The target is a HEPN domain-containing protein from Thermus. The site of interest is a mostly helical surface with an adjoining loop, where hydrophobic side chains lie among charged ones.

Target sequence: MSVEKRLREAHRWLAQAWDDREAGEALLERGKHAQTAFLAQQAGEKALKALWIALGLDPWGQSLARLLRDLPPEEAKKALEDAQTILKAVEVRLGKG

Our starting design is an 85-residue minibinder that meets this site with its third and fourth helices: SEEALVAAVFAGPDDPKPLLREVGRFTSAELQHFMVLAIDETVARSDAIGDDDSEDARATRRNLSDLLRFLIEAWKFYIRGLAQR

Co-folded model of the target and the binder:
Amino acid sequence: MSVEKRLREAHRWLAQAWDDREAGEALLERGKHAQTAFLAQQAGEKALKALWIALGLDPWGQSLARLLRDLPPEEAKKALEDAQTILKAVEVRLGKG
Amino acid sequence: SEEALVAAVFAGPDDPKPLLREVGRFTSAELQHFMVLAIDETVARSDAIGDDDSEDARATRRNLSDLLRFLIEAWKFYIRGLAQR
């Protein structure tokens, strides 16, 4: 896969990661904290996979979803904030400035 | 410290499970600091080898793949750890 094709695919994964975070935030507002946590996990995983693809490394298959867990509202919010930090860090390093 | 954990991860440990357990106990600030440092180091090492196709560069790429796999598992362990606090 060419560098340009890798970067396009990486940005597609990163866009999906941002979409997952946004959905998680909407679910947090509705009190769906287990679903919020799952989407935060997915967002961080997709951001790291985007970095993997962009660097030309051999990607493995997508991780299996973990069992949903109830989180307190404050912990679900922390999970979304932490996913955003991962997303921003990857985004900066991909040159999407 | 997060810097020490990054160094341990990049040293290529025989068994990563103790390091994953460390991440699982991180606070949000510790997790964020660790991930930023680890992502930065991964990119820096990738940039340093660029298009090099030597055996050393190929070995480095394999190590970077393992490191990114570790970061994904560490993220998952961290999320699980939040539920236990």

Every structure and every effect on binding here comes from computer prediction, and none is measured. We compare each mutant with the reference, the best design so far.

Binder L64, on helix 4, rests against target L57. Binder W75, on the same helix, lies among target Q41, G44, D82, A83 and I86 and hydrogen-bonds to the Q41 backbone. What do L64V and W75Q do to binding strength? Predicted strength decreases, and the mutant cannot be placed reliably on the target. Losing the broad indole ring is a plausible cause, although the shorter valine may contribute.

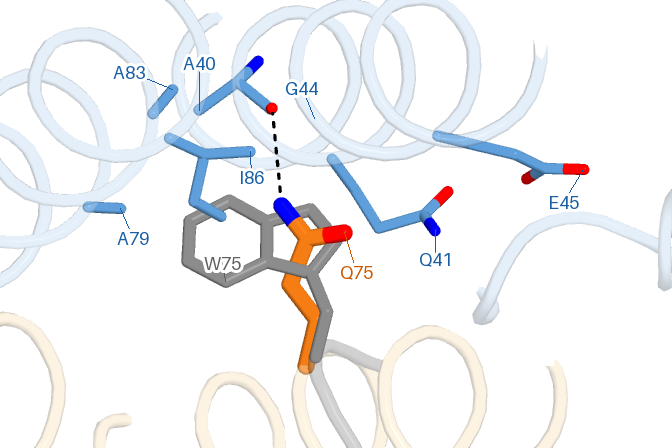
W75Q is shown with the old side chain in gray, the new one in orange, and target residues including Q41, G44 and I86 in blue. These views use one predicted model apiece and draw its polar contacts as dashes; the text follows the consensus of the predictions, so the two can differ.

Also on helix 4, binder R61 leans on target L57, while binder F77 has no lasting partner. Do R61G and F77I improve binding, or are they a liability? Neither, as the pair is predicted to be about neutral, so the reference stays. G61 only grazes target L57, and the binder shifts, losing its D40 salt bridge to target R93 and its L71 contact with target L48. The contacts do not explain why these losses cost so little.

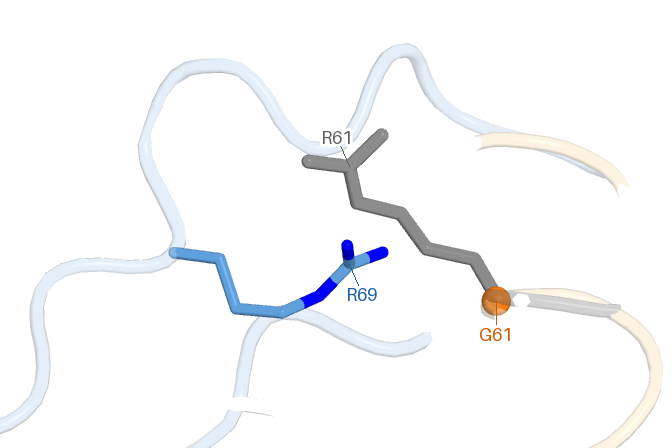
R61G is shown with target R69, the old binder superimposed on the new pose.

On helix 3, binder S28 hydrogen-bonds to target D82, and binder D40 makes that salt bridge to target R93. Can a mutant with S28Y and D40F out-bind the reference? No, it is predicted to fall short. No dependable bound arrangement emerges, so we have no new contacts to inspect. Two bulky rings may fit poorly where small polar groups meet target charges.

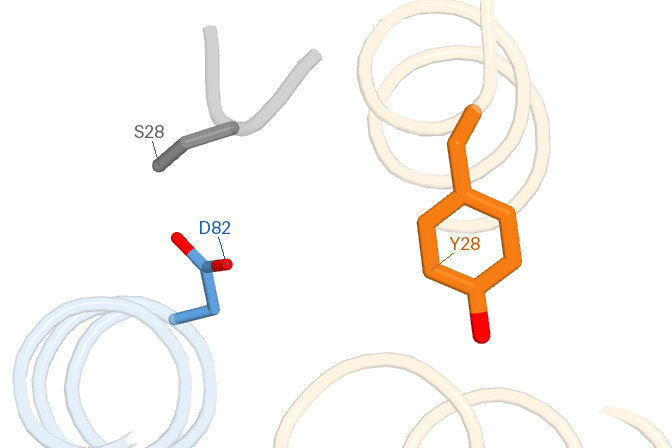
S28Y is shown beside target D82, with the mutant overlaid on the earlier design's pose.

Now take S28H, at the same serine facing target D82, with L82F, where a helix 4 leucine touches target A79. Is this binder weaker or stronger? Neither, by prediction, and we keep the reference. H28 preserves the hydrogen bond and lies against target D82, F82 reaches target E75 as well as A79, and binder I72 picks up target K49. Both positions seem to tolerate a ring, but extra contacts need not make a better design.

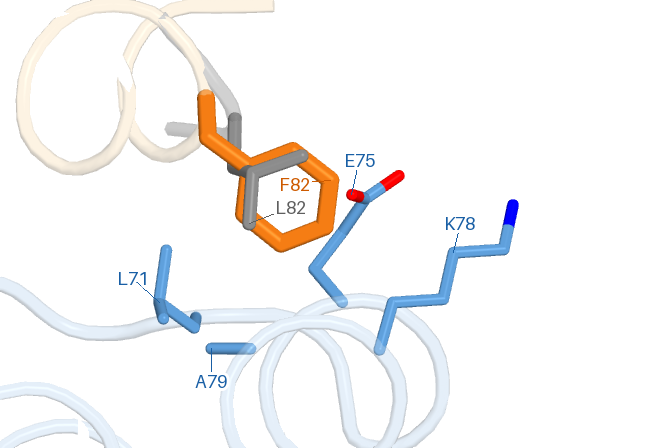
L82F is shown with target L71, E75, K78 and A79.

Binder helix 4 sets R69 against target W52 and K76 against target E45. Do R69Q and K76G reduce affinity? No, predicted affinity rises greatly, and this mutant becomes the reference. Q69 still touches target W52, G76 just brushes target Q41, and binder S65 gains a hydrogen bond to target W52. Removing two long, positive side chains may let the helix settle more comfortably, though we cannot credit either substitution alone.

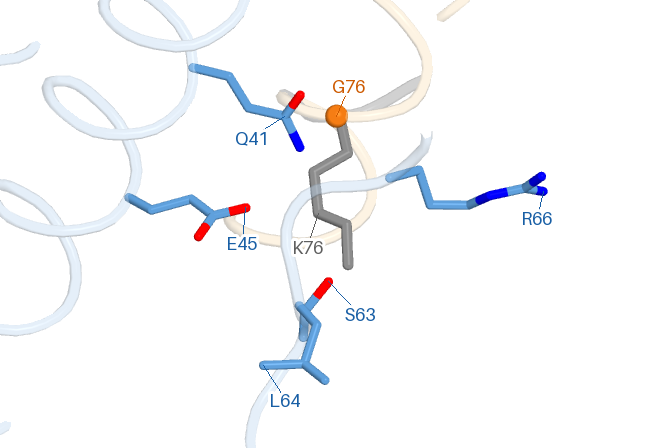
K76G is shown with target Q41, E45, S63, L64 and R66.

Binder K17, on helix 2, makes no regular target contact, whereas I79, on helix 4, meets target Q41 and A79. Do K17Q and I79L improve complementarity? Yes, modelled binding improves, and both are carried forward. Q17 remains unengaged, L79 keeps the same partners, and binder Q69 gains a contact with target G61. Leucine branches farther from the backbone and generally suits helices better than isoleucine, which may help, but the pair leaves the cause open.

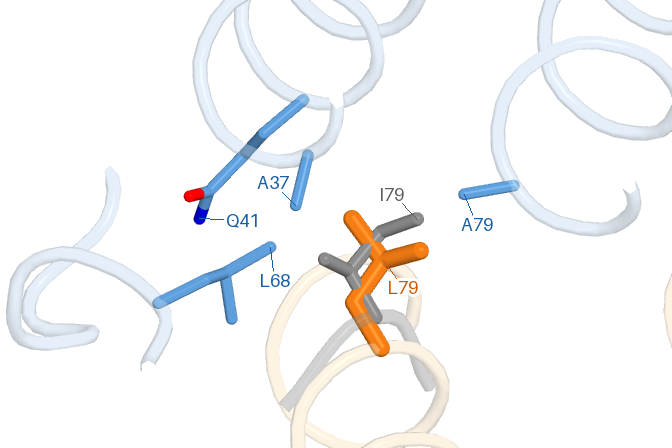
I79L is shown with target A37, Q41, L68 and A79.

Binder S46, on helix 3, touches target L55, and S65, on helix 4, now hydrogen-bonds to the backbone of target D58. How do S46A and S65D affect binding strength? Computed strength is essentially unaffected, so neither is kept. A46 retains its contact, and D65 retains the hydrogen bond while bringing a negative charge near target D58. The preserved interactions may matter more than that repulsion.

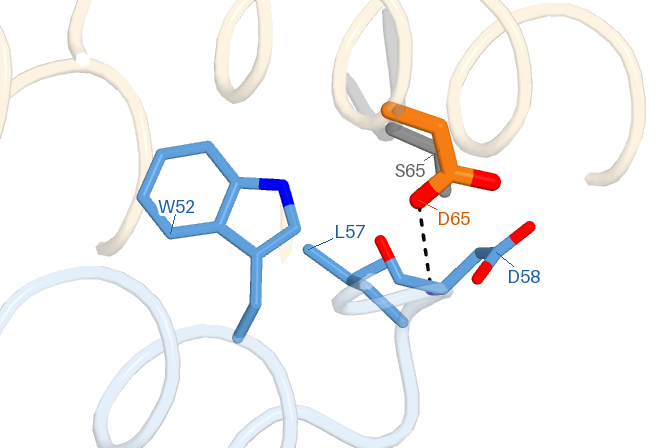
S65D is shown with target W52, L57 and D58.

Back on helix 3, binder S28 bonds to target D82, and binder M35 lies on target I86. Are S28M and M35R an improvement or a liability? They are a large predicted liability. M28 touches target D82 without a hydrogen bond, while R35 forms a salt bridge to it and still meets target I86. However, binder L31 loses target D82, and binder Q32 loses its hydrogen bonds to target D82 and T85. One new salt bridge apparently cannot replace this network.

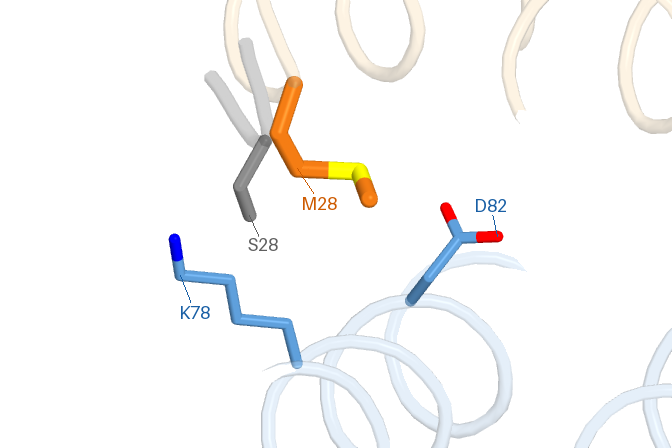
S28M is shown with target K78 and D82.

Consider M35V, again opposite target I86, with Q69L, where the binder's glutamine touches G61 and bonds to the Q62 backbone in the target's loop. Can this mutant out-bind the reference? No, its predicted binding falls far short. V35 still reaches target I86, and L69 contacts target W52 and G61, but the loop hydrogen bond is gone. Leucine's lack of a polar tip may be responsible, as may valine's shorter reach.

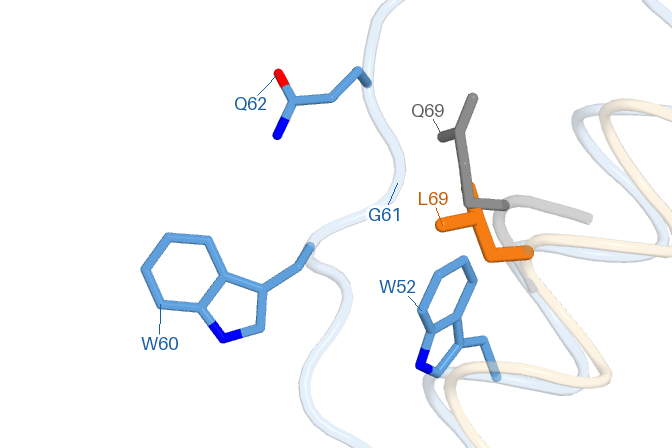
Q69L is shown with target W52, W60, G61 and Q62.

Binder V43, on helix 3, sits against target L51 and R93, while E73, on helix 4, touches target L64 and bonds to its backbone. Is the binder weaker or stronger with V43F and E73R? Much weaker, in the prediction. F43 trades target L51 for L55 while keeping R93, and R73 touches target L64 without the bond. The ring may be too bulky, or the positive charge unwelcome beside an arginine-bearing target loop.

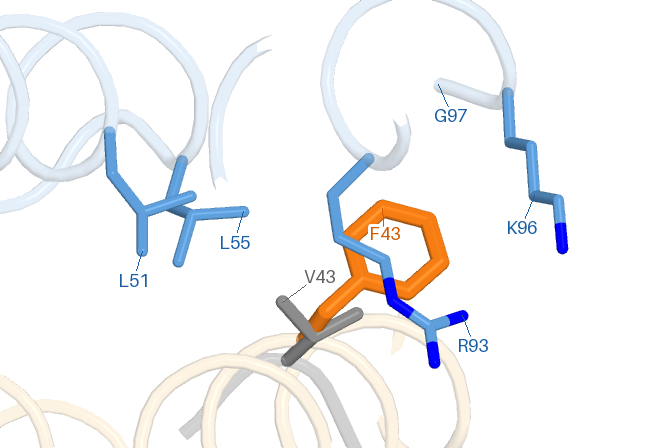
V43F is shown with target residues including L51, L55 and R93.

Suppose we pair S46A, facing target L55, with Q69N, which shortens the amide reaching target G61 and Q62. Does affinity drop? Yes, modelled affinity decreases. Both new residues keep their partners, so their own contacts do not explain it, although binder R80 now approaches the like-charged target R66. Since S46A is tolerated alongside S65D, we might suspect that the shorter amide holds the helix in a less favorable position.

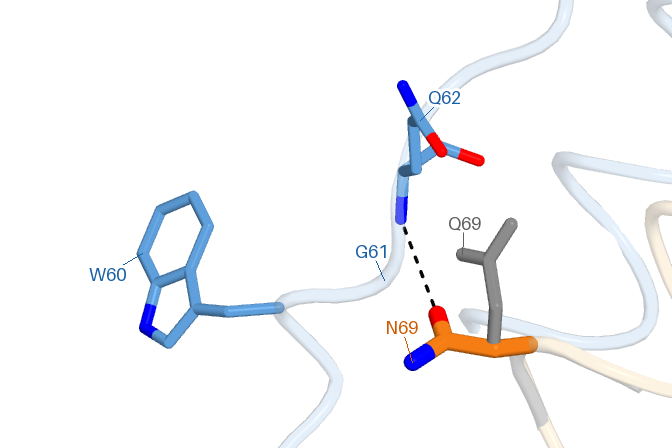
Q69N is shown with target W60, G61 and Q62.

On helix 3, binder V36 scarcely reaches target T85 and A89, and binder S46 rests on target L55. Do V36Y and S46W make the surfaces more complementary? No, predicted binding worsens. Y36 presses on both target residues, and W46 adds a hydrogen bond to the target L55 backbone. Yet binder Q32 loses its bond to target T85, and binder Q69 leaves target G61. The large rings may gain local contact by disturbing the fit elsewhere.

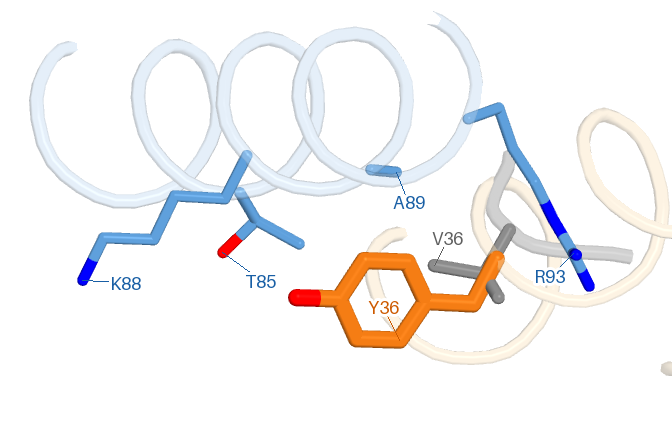
V36Y is shown with target T85, K88, A89 and R93.

Take S46A again, opposite target L55, this time with G81R, at a helix 4 position with no persistent target contact. What happens to binding strength? It is predicted to decrease sharply. A46 keeps target L55 and R81 finds no stable partner, so direct contacts offer little explanation. Binder R80 again sits near target R66, suggesting that more positive charge is unfavorable here, though G81R is not tested alone.

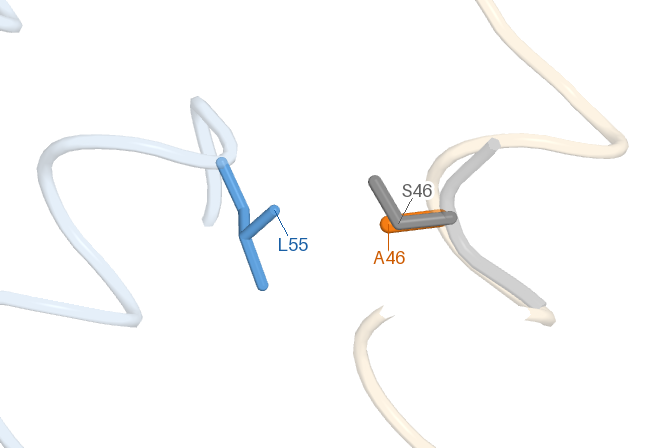
S46A is shown beside target L55.

On helix 4, binder E73 bonds to the backbone of target L64, and binder R80 lies against target A65. Do E73Q and R80E help binding or hinder it? They improve predicted binding, giving us a new reference. Q73 touches target L64 without the hydrogen bond, and E80 only skims target R66. Reversing the charge near that arginine plausibly relieves repulsion even without a salt bridge, but E73Q may share the credit.

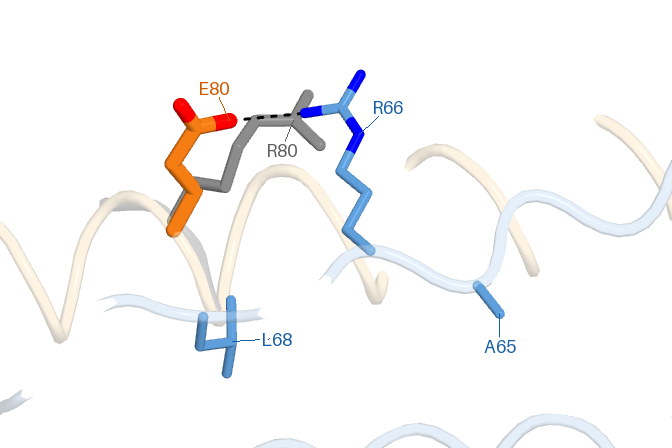
R80E is shown with target A65, R66 and L68.

Binder L71, on helix 4, nestles against target L48 and W52, while binder Y78 touches and hydrogen-bonds to target D82. Can the mutant with L71I and Y78N out-bind the reference? No, it is computed to fall far short. I71 keeps only target L48, and N78 bonds to target K78 instead of D82. Binder S28 and L31 also lose their interactions with target D82. Despite some gains along helix 3, the pair seems to loosen both the hydrophobic center and the polar network.

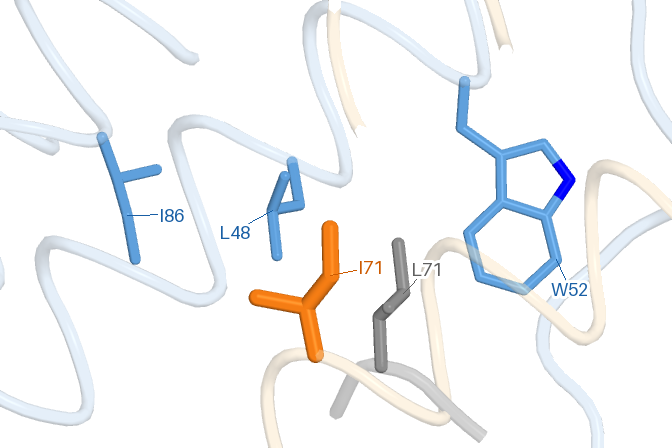
L71I is shown with target L48, W52 and I86.

Near the end of helix 4, binder E80 lightly touches target R66, and binder L82 spans target E75, K78 and A79. Weaker or stronger, with E80D and L82I? Weaker, by prediction. D80 forms salt bridges with target R66 and R69, but I82 exchanges the leucine's partners for target L71. Farther off, binder T42 and L64 lose interactions with target W52, while binder I72 gains one. This rearrangement may cost more than the salt bridges supply.

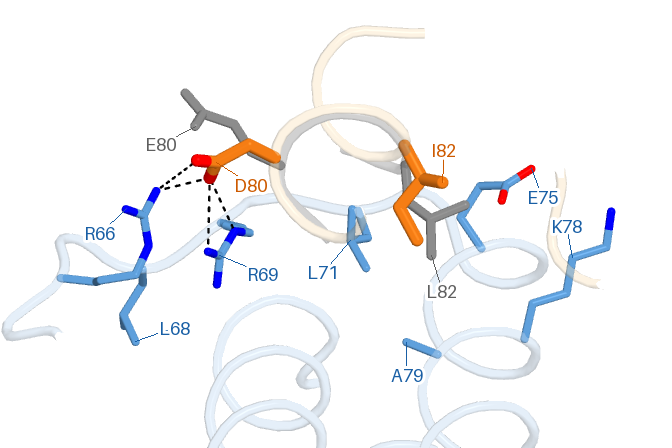
L82I and E80D are shown with target residues including R66, R69, L71, E75 and A79.

The best design overall carries K17Q, R69Q, E73Q, K76G, I79L and R80E. It is predicted to bind far better than the start, with a confidently modelled interface.

Final sequence: SEEALVAAVFAGPDDPQPLLREVGRFTSAELQHFMVLAIDETVARSDAIGDDDSEDARATRRNLSDLLQFLIQAWGFYLEGLAQR

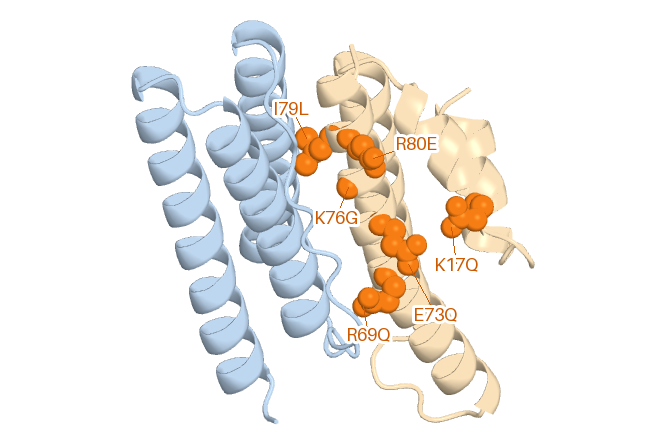
The final complex is shown with the target in pale blue, the binder in pale orange, and side chains that differ from the start as orange spheres.

What, then, does this target want? The predictions favor a hydrophobic center, with binder I39, V43, L67, L68 and L71 covering the patch formed by target L48, L51 and W52. They favor binder W75 lying between target Q41 and I86, supported by binder M35, and leucines at binder positions 79 and 82 against target A79. Around target D82, they favor hydrogen-bond donors: binder Q32, Y78 and S28, where histidine also seems acceptable.

Along helix 4, the favored combination is glutamine at 69 and 73, glycine at 76 and glutamate at 80, bearing in mind that these substitutions arrive in pairs. The predictions argue against adding positive charge near the target's loop arginines, crowding the middle of helix 3 with aromatic rings, and gaining a salt bridge at the expense of the existing packing and hydrogen bonds.